Client: The target is a cupin domain-containing protein from Bacteroidota: MTSILTKEAPPTEANFTGEVWVNLVVAPEDDLNIVIAKVGFAPKARTHWHSHAYEQVLVVTDGIGYYQESGKSIHVIREGDVVKIPQHTLHWHGAAHNSSMTHMVIAPANEFGAVWMRPVTSTEYNATPGKGDN

My starting binder is: MDDDDSDDFIYLLAILAVELRRFLKRNDREVVREFFSFSDEELIEFARRLLKNNSEAKRAFDRIAGKSGDRIPRLVKVIRRLLFAFFARERRR

The predicted pose of the binder on its target:
């Protein structure tokens, strides 16, 4: 069995809405104690709601996207932004309505993974971003 | 202390990813291509220059460099992976 996250083909099902591509930049078998994945999102594409047992770091490298923690408003994230997602925090992220978005995920290798909950509905996705939005 | 070391390393990688991406977008493909031929020492010096204007990241780098072990060799391997990941994207665009 090959690495789950090294394939360029879109993983159009289980854990994502819309067109999403994942490429492993650093895999668990590379023995570097971290995992780095490059994740691309077509406009409106996004993860399901999920959480991690570790603090995950997202690094937006291209485009414009959204990030939302459960119980908080949507935040716009842009190229150059670093988002730290606390452990055990239910959240989602994806591309904005009119832009693709690419980010890196940086995570500890020994705890890499997610607890996936459910899709982000169109109503949730279309909610107004928070006031701190620039 | 291991938690602090992991936090430093991941934070450093996040900043390097940002700075490396910005550098690659601002430069010709031929300039970027030369980095694939760099020695480990040349890549470390390049990383140091990328961080010169980010004092927090530079402090993280210095803390990692001041410890014994394999942290710097791992950093070099990751930098090479980031270069490949970003360069392939540039070629298609």
């Amino acid at each position: 069995m090959t690495s789950i996250l090294t394939k360029e083909a879109p993983p159009t099902e289980a854990n994502f809405t819309g067109e999403v591509w994942v490429n492993l930049v650093v895999a668990p078998e590379d023995d570097l104690n971290i995992v780095i994945a490059k994740v691309g999102f077509a406009p409106k594409a996004r993860t399901h709601w999920h959480s991690h047992a570790y603090e995950q770091v997202l690094v937006v490298t291209d485009g414009i996207g959204y990030y939302q923690e459960s119980g908080k408003s949507i935040h716009v994230i842009r190229e150059g932004d670093v988002v730290k997602i606390p452990q055990h925090t239910l959240h989602w992220h994806g591309a904005a309505h009119n832009s693709s978005m690419t980010h890196m995920v940086i995570a500890p290798a020994n705890e890499f993974g997610a607890v996936w909950m459910r899709p982000v509905t169109s109503t949730e996705y279309n909610a107004t971003p928070g006031k701190g939005d620039n | 202390m291991d938690d602090d070391d992991s936090d430093d390393f991941i934070y450093l990688l996040a900043i390097l990813a940002v700075e490396l991406r910005r550098f690659l977008k601002r430069n010709d493909r031929e300039v970027v291509r030369e980095f694939f031929s760099f020695s480990d020492e040349e890549l470390i010096e390049f990383a140091r220059r990328l961080l010169k204007n980010n004092s927090e990241a530079k402090r993280a780098f210095d803390r990692i460099a001041g410890k014994s072990g394999d942290r710097i060799p791992r950093l070099v391997k990751v930098i090479r992976r980031l270069l490949f990941a970003f360069f392939a994207r540039e070629r298609r665009r």

Consultant: All structures and binding effects discussed here are predictions, not experimental findings.

Client: The first candidate changes the binder by S6→L, L43→I and R89→E. Only R89, on helix 5, has steady contacts, pairing with target D62 beside the like-charged K38. Would this raise or lower binding?

Consultant: Raise it, the models predict, so this becomes the baseline. E89 pairs with target K38, though it sits near D62. L6, on helix 1, meets target P108, while I43 stays off the interface. Either new contact could explain the gain.

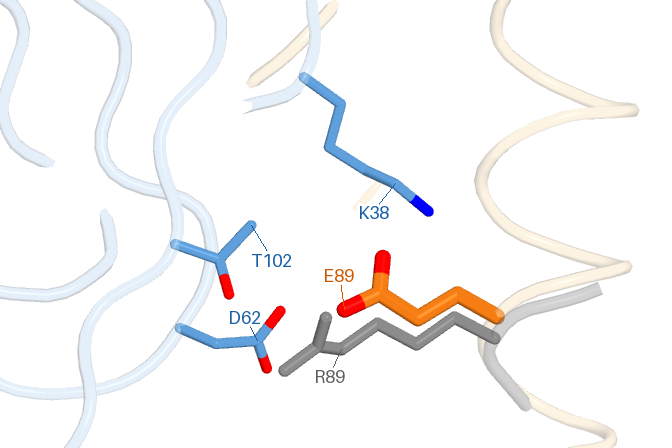
R89→E beside target K38 and D62, with the old side chain gray, the new one orange and target residues blue. The close-ups each come from a single predicted structure, whose polar contacts are dashed; the text counts only contacts that most of the models share.

Client: Would I regret ordering K77→R, F86→Q and R93→A? K77 touches target L32, F86 covers T61 and M104, and R93 pairs with D62.

Consultant: Not really; predicted binding is about the same, and the baseline stays. R77 adds a hydrogen bond to target D30's backbone, perhaps offsetting the contacts that Q86 and A93 give up with T61 and D62.

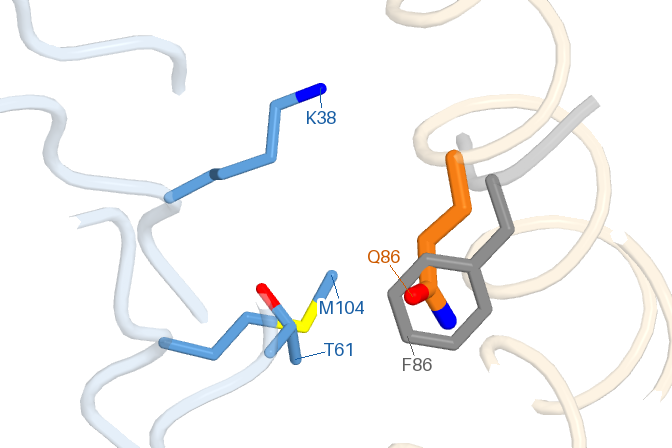
F86→Q with target K38, T61 and M104.

Client: What's the likely effect of I10→L, F86→L and R93→L? I10, on helix 1, nestles among target I34, V57, I106 and P108.

Consultant: A predicted loss. L10 reaches target A107 but leaves I34 and V57. Binder positions 86 and 93 shed the same contacts as before, so I suspect leucine's different branching fits this hydrophobic patch poorly.

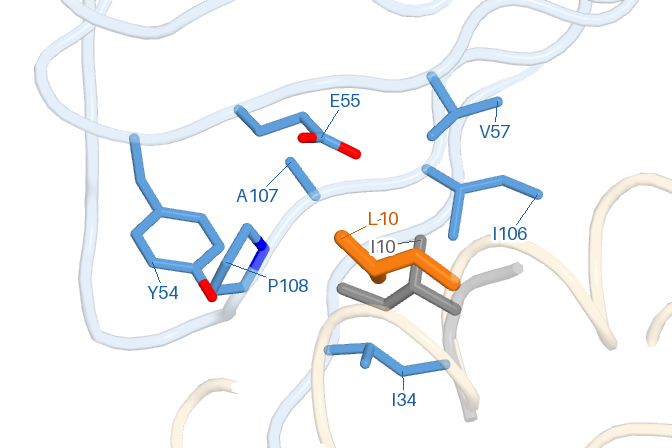
I10→L among target I34, V57, I106, A107 and P108.

Client: Would R74→Q and R81→K, on helix 5, raise or lower binding? R74 touches target L32; R81 meets V26, pairs with D30 and hydrogen-bonds to V25's backbone.

Consultant: Neither, by prediction. Q74 still touches target L32, and K81 loses the hydrogen bond but keeps the D30 salt bridge, so a positive charge may suffice there.

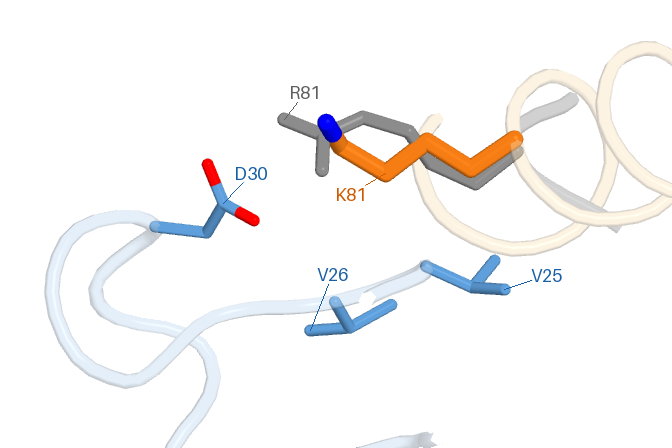
R81→K with target V25, V26 and D30.

Client: Would I regret I10→F, R81→N and R93→N? The originals engage the target's hydrophobic patch, D30 and D62, respectively.

Consultant: Probably; predicted binding gets far worse. The binder has no reliable placement, so contacts can't explain it. Phenylalanine may crowd the patch, and asparagine cannot form salt bridges.

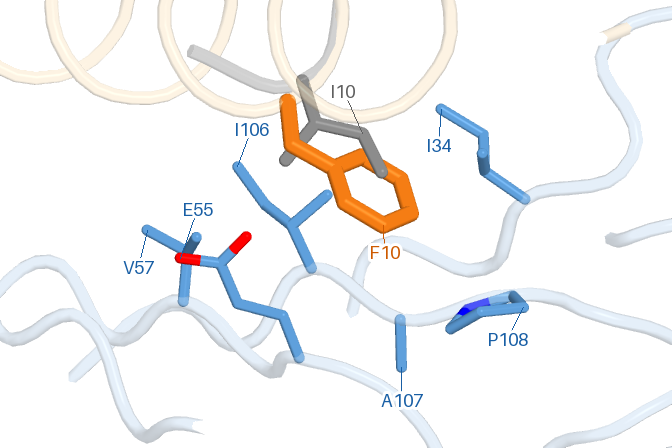
I10→F with target I34, V57, I106 and P108.

Client: What should I expect from A14→L, K25→R and F86→N? A14 touches target V82, K25 pairs with D62 and E79, and F86 covers T61 and M104.

Consultant: A large predicted loss, again without a trustworthy arrangement to inspect. Leucine might be too bulky at binder position 14, but no change is isolated.

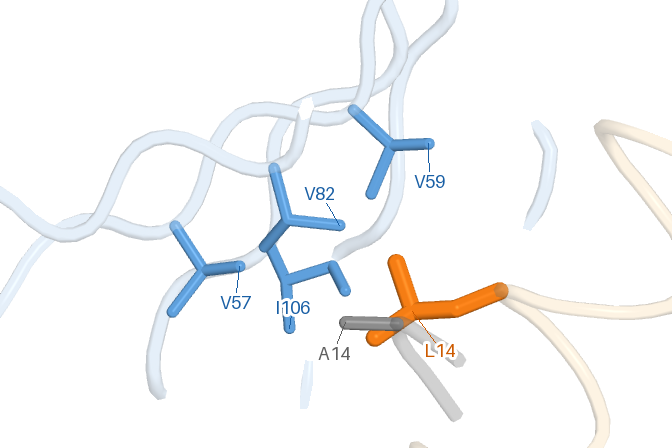
A14→L with target V57, V59, V82 and I106.

Client: Would V18→W and L82→K strengthen or weaken binding? Binder V18 rests on target G80, and binder L82 on I36 and M104.

Consultant: Weaken it, the models suggest. The binder shifts, with W18 spreading over target V59, T61, E79 and G80, and K82 leaving its hydrophobic partners to pair with D30. Either bulk or charge could drive that move.

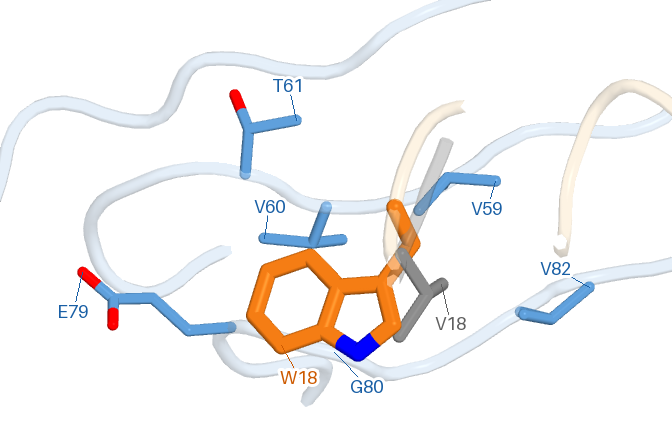
V18→W with target V59, T61, E79 and G80.

Client: Would I regret ordering I10→V, R74→Q and R92→A? I10 fills the hydrophobic patch, R74 touches target L32, and R92 sits near the target's positive K38.

Consultant: Probably; modelled binding falls. V10 keeps target V57 and I106 but loses I34 and P108. Since R74→Q seems tolerated in an earlier candidate, valine's shorter reach is the likelier cause.

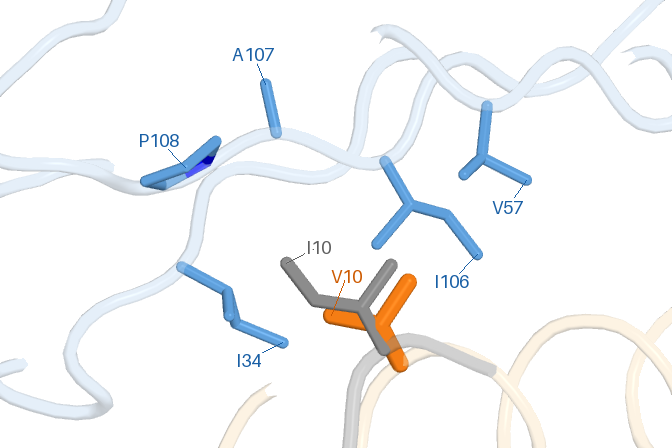
I10→V among target I34, V57, I106 and P108.

Client: What's the likely effect of V18→Q and K25→E? V18 touches target G80, and K25 pairs with D62 and E79.

Consultant: A large predicted loss. Q18 hydrogen-bonds to target G80's backbone, but E25 faces E79 with the same charge. Trading attraction for repulsion at this acidic spot plausibly hurts.

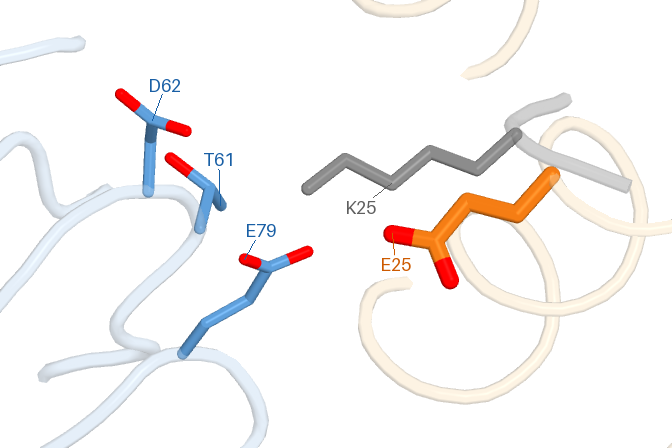
K25→E with target T61, D62 and E79.

Client: Would L13→V and A85→F raise or lower binding? L13, on helix 1, grazes target I34 and I106; A85, on helix 5, touches V25.

Consultant: Raise it, by prediction, and both join the baseline. V13 settles against target I34 and I106, while F85 spans V25 and K38. Snugger nonpolar contact at either site could be responsible.

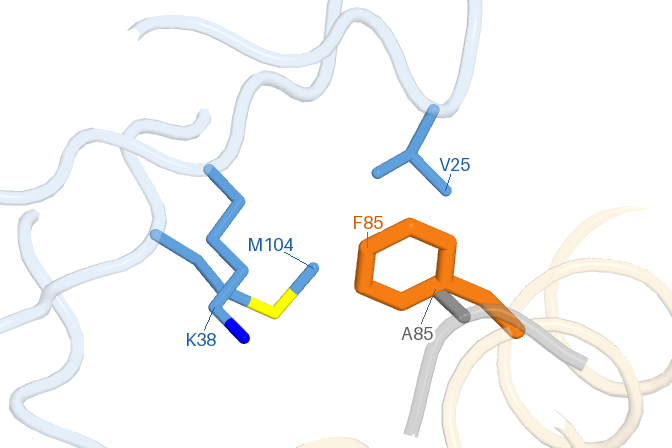
A85→F with target V25, K38 and M104.

Client: Would I regret R21→H and A65→Y? R21 hydrogen-bonds to target T61's backbone and pairs with D62 and E79. A65, on helix 4, has no steady partner.

Consultant: Not really; computed binding holds level, so the baseline stays. H21 still leans on target T61, and Y65 stays clear. The arginine's salt bridges appear dispensable.

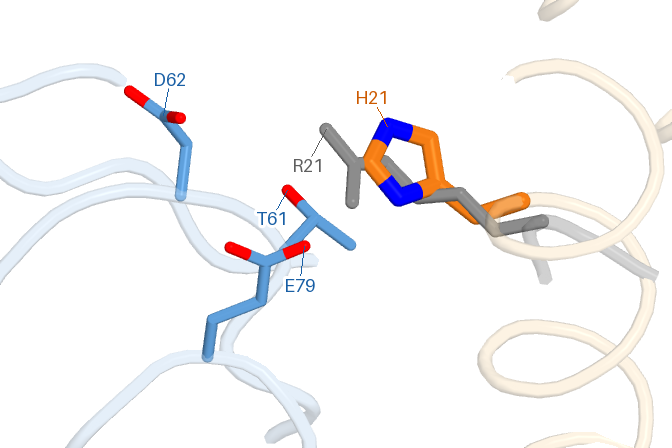
R21→H with target T61, D62 and E79.

Client: What about that same R21→H with D3→E? Binder D3 has no lasting target contact.

Consultant: No real change is predicted. E3 only brushes target Q87, and H21 again keeps T61, supporting the same reading.

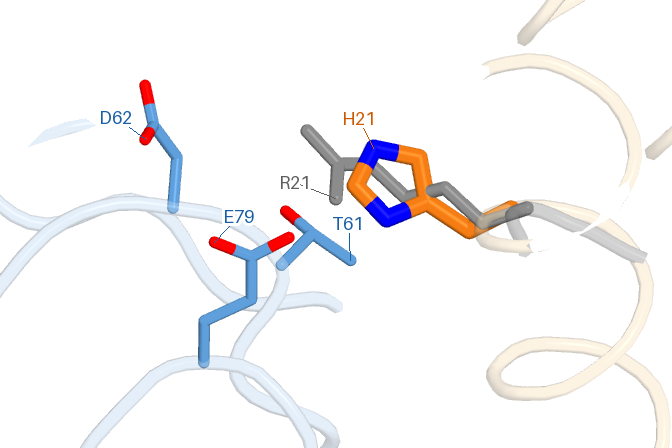
R21→H beside target T61, D62 and E79.

Client: Would V13→I, R21→F and K25→L raise or lower binding? V13 touches target I34 and I106, R21 engages T61, D62 and E79, and K25 pairs with E79.

Consultant: Lower it sharply, the models predict. I13 keeps its partners and F21 keeps target T61, but L25 loses contact. Removing both positive charges beside the target's acids may cost much more than removing the arginine's alone.

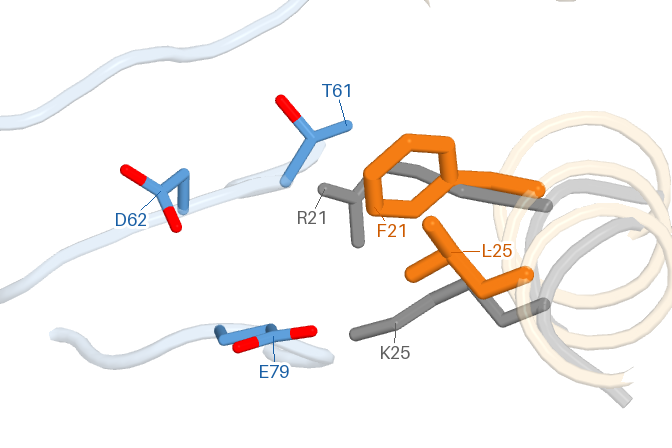
R21→F and K25→L with target T61, D62 and E79.

Client: Would I regret D4→K, D7→R and A17→V, all on helix 1? D4 has no steady partner, D7 sits near the target's negative E55, and A17 grazes M104.

Consultant: No, predicted binding improves, and this becomes the baseline. R7 pairs with target E55, lies against Y54 and hydrogen-bonds to Q87. V17 meets target V59 and M104, while K4 stays free. Turning repulsion into attraction and filling a gap may both help.

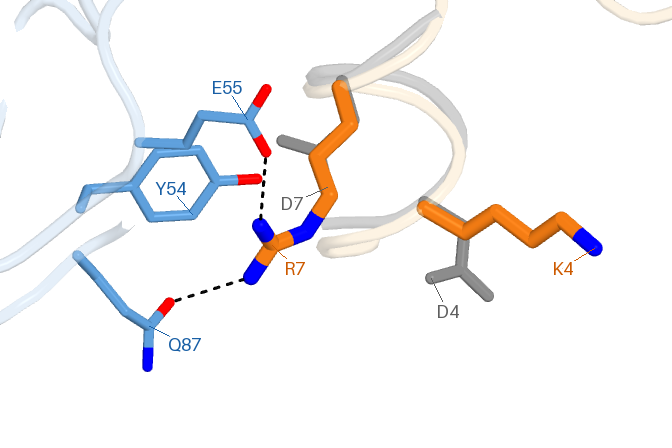
D7→R and D4→K with target Y54, E55 and Q87.

Client: What's the likely effect of D3→L, I10→Y and R81→V? D3 now has a backbone hydrogen bond with target Y54, I10 fills the hydrophobic patch, and R81 engages V25, V26 and D30.

Consultant: A large predicted loss. L3 drops that hydrogen bond, Y10 loses target V57, and V81 gives up both its bond to V25's backbone and the D30 salt bridge. Each could contribute.

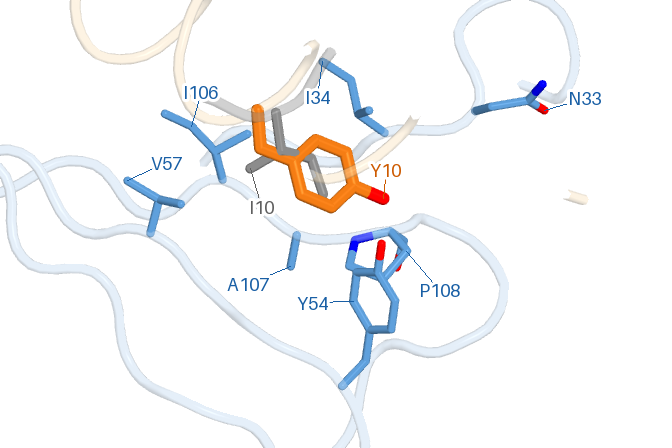
I10→Y among target I34, V57, I106 and P108.

Client: Would I10→L, V13→Y and V18→Q strengthen or weaken binding? I10 and V13 share target I34 and I106, while V18 skims V59, G80 and V82.

Consultant: Weaken it, by prediction. Y13 adds target I36 and Q18 bonds to G80's backbone, but L10 again loses I34 and V57, which points toward the leucine without proving it responsible.

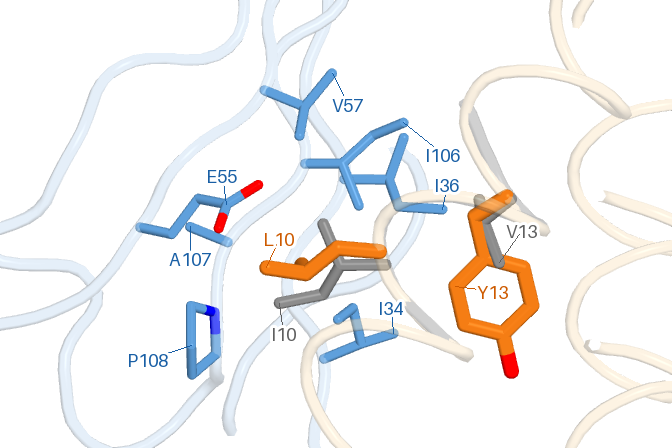
I10→L and V13→Y with target I34, I36, V57 and I106.

Client: Would I regret ordering L6→M, F84→A and A88→E? L6 touches target Y54 and P108; the others have no steady partners.

Consultant: Not really; expected binding is about unchanged. M6 keeps those contacts and adds target N33, so methionine seems an adequate hydrophobic substitute. The baseline stays.

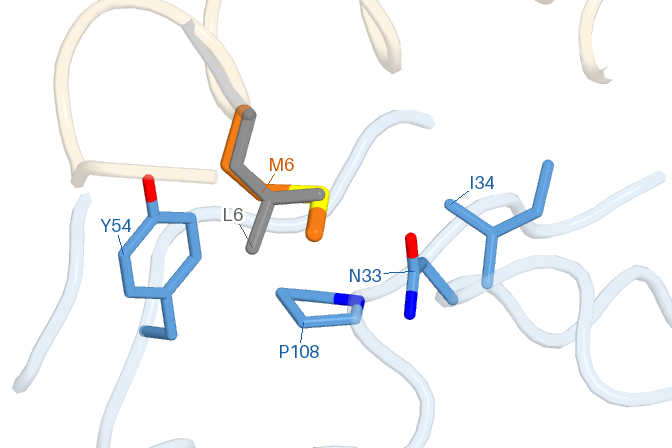
L6→M with target N33, Y54 and P108.

Client: What should I expect from D3→E, V18→L and R21→H? D3 holds target Y54, V18 skims the area around G80, and R21 engages T61, D62 and E79.

Consultant: No real change in predicted binding. E3 loosens from target Y54, L18 settles on V59 and G80, and H21 hydrogen-bonds to E79 and T61's backbone. Small gains and losses may cancel.

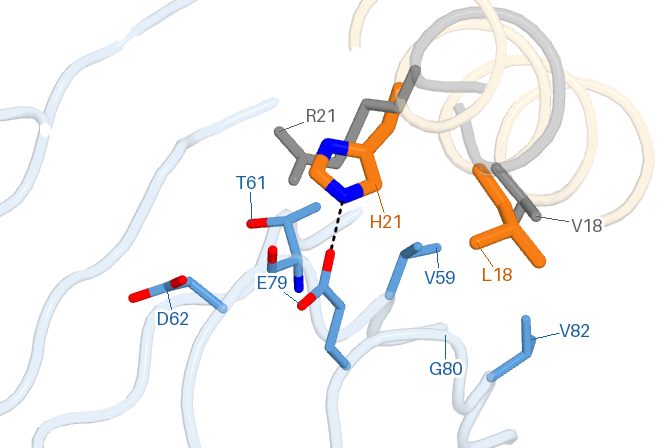
R21→H and V18→L with target V59, T61, E79 and G80.

Client: Which design comes out best?

Consultant: The one carrying D4→K, S6→L, D7→R, L13→V, A17→V, L43→I, A85→F and R89→E, predicted to bind far better than the start: MDDKDLRDFIYLVAILVVELRRFLKRNDREVVREFFSFSDEEIIEFARRLLKNNSEAKRAFDRIAGKSGDRIPRLVKVIRRLLFFFFAEERRR

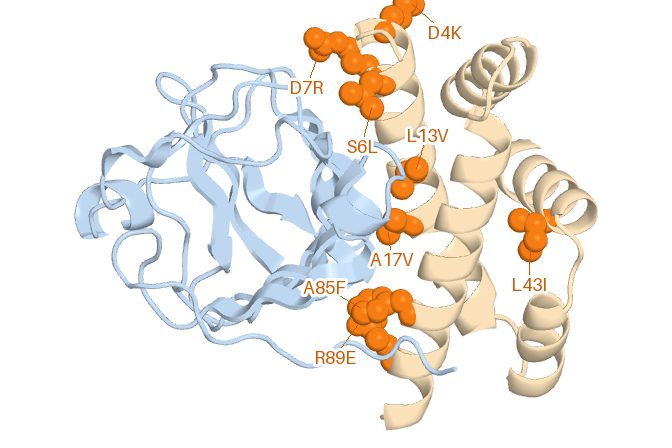
The final complex, with the target pale blue, the binder pale orange and side chains that differ from the start as orange spheres.

Client: So what does this target want from a binder?

Consultant: The predictions favor closely fitted hydrophobic side chains on binder helices 1 and 5, laid across the target's strands. Isoleucine suits position 10, against target I34, V57 and I106. Around it, the models favor leucine or methionine at 6, valines at 13 and 17, and phenylalanine at 85.

They also favor complementary charges around that core: binder R7 for target E55, K25 for E79, arginine or lysine at 81 for D30, and E89 for K38. Binder positions 21, 74 and 86 look more forgiving.

The predicted losses argue against replacing binder I10, making 25 acidic, stripping the charge from both 21 and 25, or combining a bulky 18 with a charged 82. Since the changes come in groups, each single-position preference remains an inference.